Side-chain edits in a minibinder against a DUF721 protein

The target is a DUF721 domain-containing protein from Candidatus Magasanikbacteria, possibly one domain of it: MNSMLDILNSRQNQSALVRGVTAAMIVTAANEILLKRFGKEILEHASAAYVRNETLCIACLSSIAAQEIKLIEQNFLDELNREIPRANLKKIRYLS

The starting binder has 82 residues and three helices: MNLTEEEKRAERKALQKSNKEVAKELVKKYPGEARKIAQAYLDSLEIIRKLGDDEEALEYLEDQQDFLKELIKFLKEEEKNQ

Structure prediction before any mutation:
């Protein structure tokens, strides 16, 4: 499954490309976890947007959505890091 | 002695390939993942536009822009050849 990423990651000058592909995978997985844990309606108020500096950035259009995700933040990160061990995410930044 | 230096040289040459070559190979070998990557970038762009001028978000877009353009180009070419 990840053979393309493994090949790219082993190469010296493609770290930015591997980072970008990994970030896209993380964002996709994060939005799937949002759907799974909170139901489809959460996606009208919150969406994972990007990954930078081991931080997942979630755009929140309501403070209630941000608070709900914050309550389970560590479990959310743990699930992401299990699915994508390469992510090594440390925290979530809530954007509004 | 061992092929480490020649392997490193070959890898460096492959890494000097443009985003064009990598995008082409990804679309050819992993078209489903290529579409997911392109869609994730497009979704992020729309979200970031709604958030305005967040500097970290804009840097993310700039870092991915060239590769995404090549990826979309080859995905469109696959549709034409069908």

The site spans the target's N-terminal region, a helical stretch from A16 to T28, and strands that include S47 to R52, R93 and L95. Every structure and binding outcome here is computed rather than measured. All edits are to the binder, whose starting sequence is the first running best and has no reliably modelled pose.

The first candidate is R12→N + S44→A, in helices 1 and 2, and predicted binding gets worse. The edits remove a charge and a hydroxyl, but with neither design settling on the target, no contact explains the decline. Both are dropped.

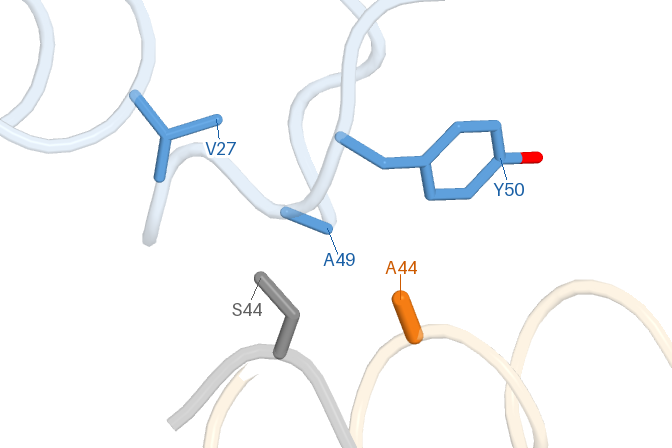
S44→A near target V27, A49 and Y50, with the old side chain gray, the new one orange and target residues blue. Only one of the repeated predictions is pictured each time, with dashes for its possible hydrogen bonds; the description keeps to bonds found in a majority of the models.

With L15→Q in helix 1, the binder is predicted to bind more strongly than the running best. A defined pose appears, with Q15 just grazing target L17. So light a contact hardly explains the gain, though a polar side chain may suit this partly exposed spot better than leucine. The edit is kept.

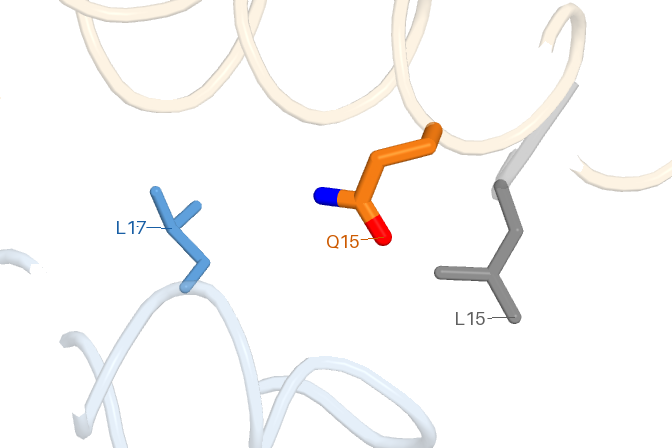
L15→Q beside target L17, with the old binder laid onto the new pose.

Modelling K36→L + D54→E suggests much poorer binding. K36 in helix 2 brushes target T28, and D54, in the following loop, brushes target Y50 and L95. After the edits, no dependable pose remains. Either the lost charge or the longer acid could be responsible, and both are discarded.

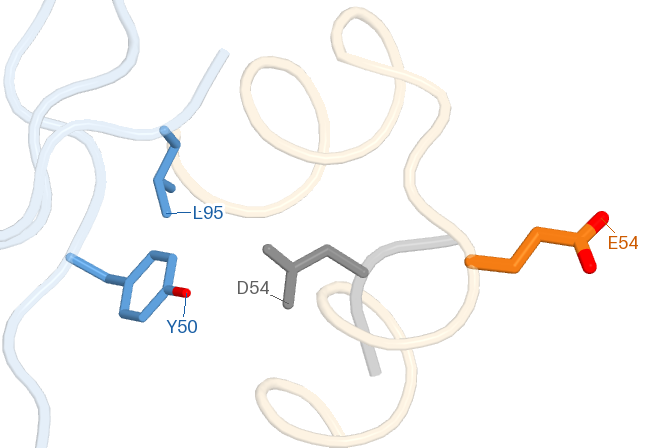
D54→E near target Y50 and L95.

The I47→H variant is expected to lose affinity. I47, in helix 2, rests against target S47 and A49, whereas the histidine version finds no clear pose. A polar ring is probably a poor substitute for an aliphatic group against these small strand residues. Isoleucine stays.

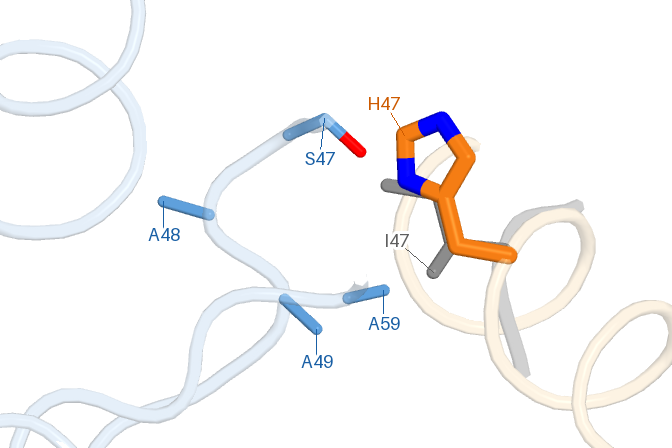
I47→H with target S47, A48, A49 and A59.

Predicted binding strength for I48→W + Q64→Y is far lower than for the running best. I48 in helix 2 lies against target Y50, and Q64 in helix 3 against target G20. With large aromatics in both places the pose becomes uncertain, perhaps through crowding at either site. Neither is kept.

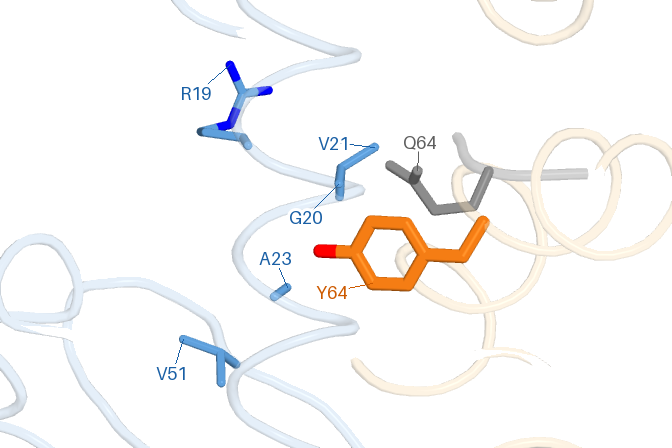
Q64→Y with target R19, G20, V21, A23 and V51.

For S44→Q + A57→G, predicted binding gets better. S44 hydrogen-bonds to the backbone of target A49, and the longer glutamine reaches the backbone of both A48 and A49, as suits an amide beside a strand. In helix 3, A57's packing on target Y50 gives way to G57's light touch on Y50 and R52. The pose shifts, bringing binder V22, L26 and I37 against target R11, I7 and A24, while binder S18 and Y41 lose hydrogen bonds. The edits share the credit and are carried forward.

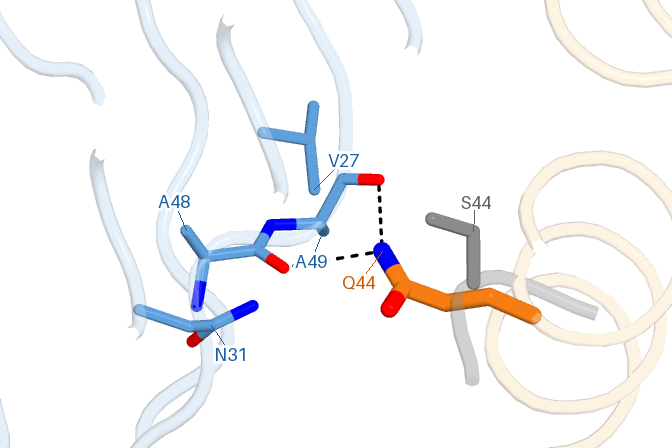
S44→Q with target V27, N31, A48 and A49.

The E25→K + F67→L candidate is predicted to bind more weakly than the running best. E25 in helix 1 forms a salt bridge with target R11; lysine still packs on target I7 but puts a like charge beside that arginine. In helix 3, F67 covers target A16 and G20, while leucine reaches only A16. Either change could hurt, and both are dropped.

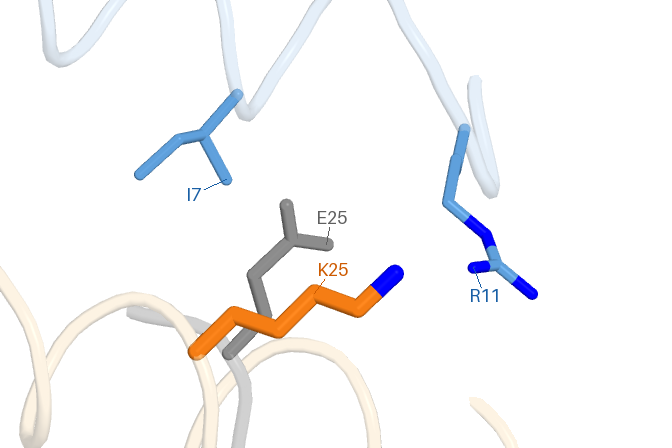
E25→K with target I7 and R11.

Modelling S18→Q + I37→V suggests better binding. Position 18 in helix 1 trades a faint contact with target S15 for one with target Q14. In helix 2, the smaller V37 keeps target A24 and M25 but lets go of M4, and binder A34 now packs on target V21. The helices may nest more comfortably, although neither edit is tested alone. Both join the running best.

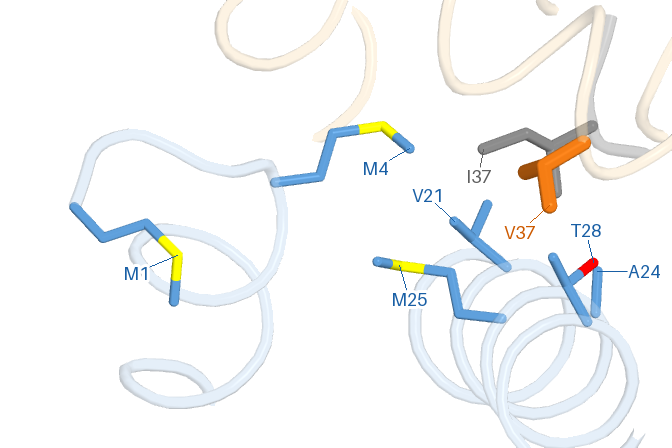
I37→V with target M1, M4, V21, A24, M25 and T28.

The V22→W + L61→M variant is expected to lose much of its affinity. V22 in helix 1 fits against target R11, L17 and V18, and tryptophan adds L8. Position 61 in helix 3 stays on target Y50. Elsewhere, binder E25 leaves target I7, binder A34 moves from target V21 to M4, and binder Y41 loses its hydrogen bond to the target V51 backbone. The bulky ring may pry its surroundings apart, though methionine could contribute. The pair is rejected.

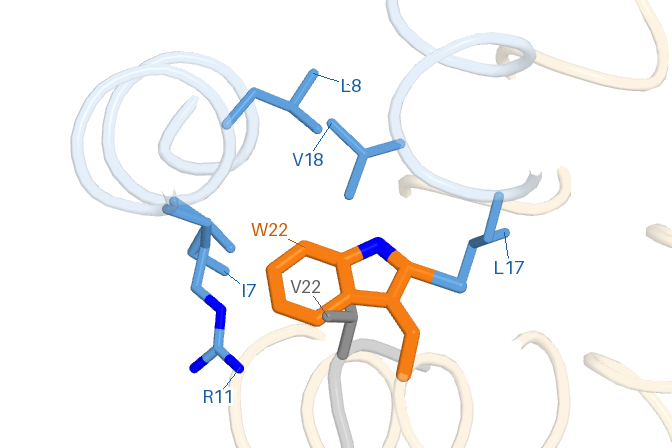
V22→W with target I7, L8, R11, L17 and V18.

Computed binding strength for Q15→L + Y41→K falls far below that of the running best, and the pose is no longer reliable. Q15 only skims target Q14, but Y41 in helix 2 spans target A23, A24, V27 and Y50 and hydrogen-bonds to the V51 backbone. Lysine seems ill-suited to that largely nonpolar patch. Yet L15 has already fared worse than glutamine, so Y41→K cannot take all the blame. Both are dropped.

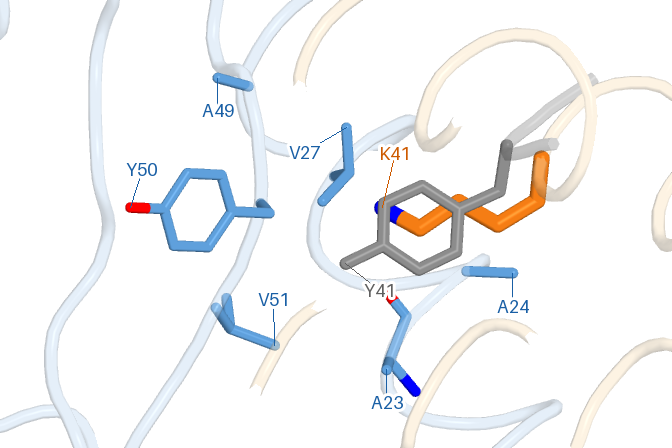
Y41→K laid onto the earlier design's pose, with target A23, A24, V27, A49, Y50 and V51.

With Q15→R + F67→W, predicted binding gets much worse. R15 packs on target L17, and W67 lies on target L17 and V21 instead of phenylalanine's A16 and G20. Binder Q18 and L71 gain contacts, but binder V22, E33 and A34 lose theirs with target R11, M4 and V21. The larger side chains seem to rearrange the fit without improving it, and neither is kept.

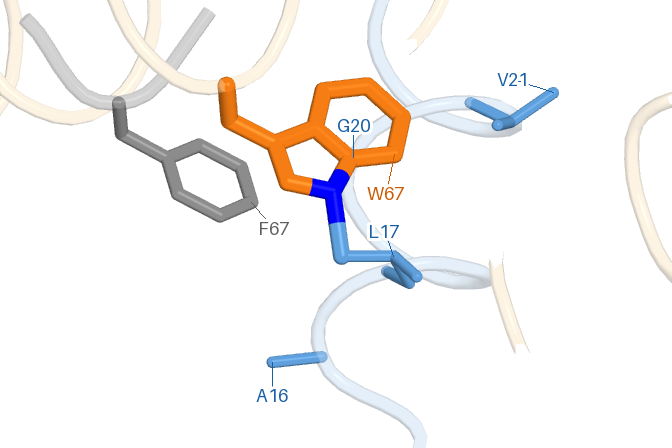
F67→W with target A16, L17, G20 and V21.

The Q15→E + Y60→F candidate is predicted to bind more strongly than the running best. Where glutamine skims target Q14, glutamate packs on target S15 and hydrogen-bonds to the A16 backbone, plausibly because a carboxylate is a good acceptor near the start of a helix. In helix 3, F60 retains tyrosine's packing on target Y50 and R52 without its hydrogen bond to the V51 backbone, so that bond appears dispensable. Both edits are carried forward, their separate effects unknown.

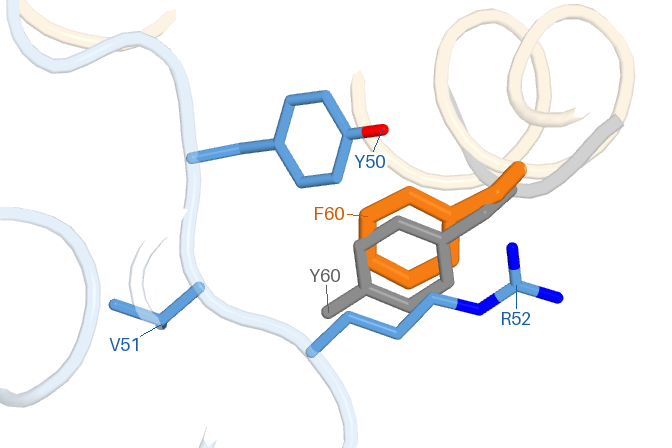
Y60→F with target Y50, V51 and R52.

Modelling L45→K suggests far poorer binding. L45 in helix 2 packs on target Y50, while lysine makes no lasting contact. The pose shifts, and despite some new packing, binder E15 and N19 lose hydrogen bonds to target S15, A16 and L17. A nonpolar partner for Y50 apparently helps hold even distant parts of the interface in place. Leucine stays.

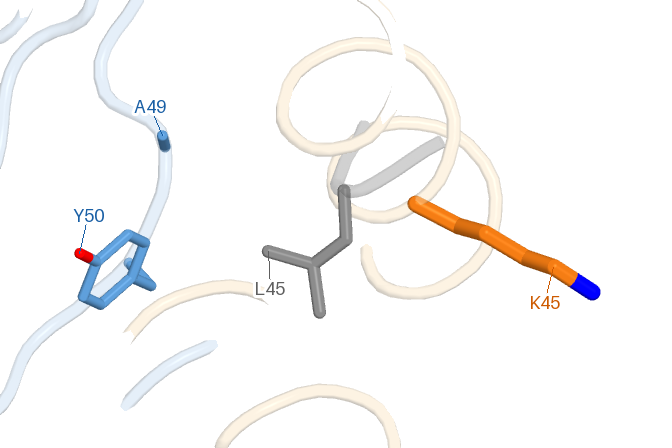
L45→K with target A49 and Y50.

The A23→L + L45→K variant is expected to lose affinity. K45 again leaves target Y50, and the shifted pose again lacks the hydrogen bonds to the target A16 and L17 backbone. In helix 1, however, L23 packs on target L17, which alanine only grazes. The loss is milder than with L45→K alone, so the extra packing may partly compensate. The running best is unchanged.

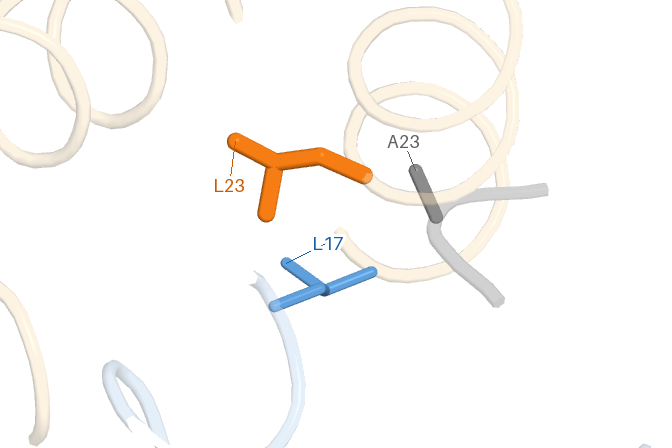
A23→L beside target L17.

Predicted binding strength for F67→N is lower than for the running best. The phenyl ring covers target A16 and G20, whereas asparagine holds no steady contact, and new packing of binder L71 on target V21 does not make up for it. Glycine leaves the helix surface open, which likely suits a flat ring better than a short amide. F67 is retained.

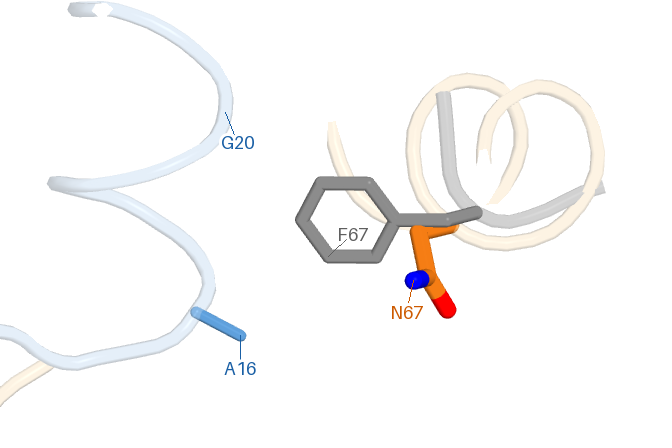
F67→N with target A16 and G20.

For Y30→H + Q64→T, predicted binding gets much worse. Y30, in the loop after helix 1, packs on target N2, S3, M4 and I7 and hydrogen-bonds to target D6 and the S3 backbone. Histidine keeps the packing but exchanges those bonds for one to the N2 backbone. The pose shifts, and binder E15 and N19 lose hydrogen bonds. Position 64 has no steady contact here in either form, which points toward Y30→H, though a branched threonine could also disturb helix 3. Both are dropped.

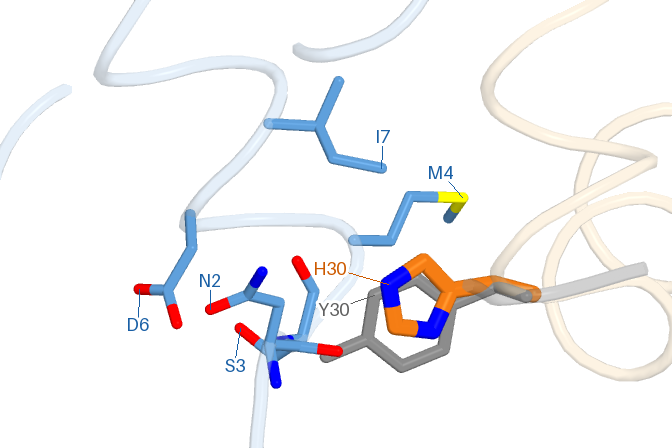
Y30→H with target N2, S3, M4, D6 and I7.

The best design overall carries L15→E + S18→Q + I37→V + S44→Q + A57→G + Y60→F. It has a confidently modelled interface and is predicted to bind far better than the start: MNLTEEEKRAERKAEQKQNKEVAKELVKKYPGEARKVAQAYLDQLEIIRKLGDDEEGLEFLEDQQDFLKELIKFLKEEEKNQ

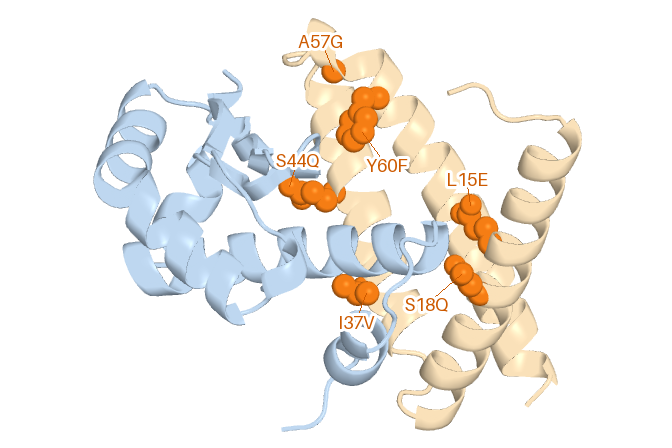
The final complex, with the target pale blue, the binder pale orange and side chains that differ from the start as orange spheres.

For this target, the predictions favor a nonpolar core of closely fitting side chains. Binder L45, F60 and L61 surround target Y50, and binder Y41 links it to target A23, A24 and V27. Binder F67 covers target A16 and G20, binder L71 and F74 meet target L17, and compact valines at binder positions 22 and 37 lie against the target's helical surface. Binder L26 and Y30 hold the target's N-terminal region.

Around that core, the models favor polar groups with definite partners: binder E15 and N19 at target S15 to L17, binder Q44 at target S47 and A48, and binder D54 and E56 beside target R93. The clearest edits to avoid, each tested alone, are lysine at 45, asparagine at 67, histidine at 47 and, in the starting sequence, leucine rather than glutamine at 15. Paired edits also caution against tryptophan at 22, 48 or 67, a positive charge facing target R11, and replacing the tyrosine at 30 or 41.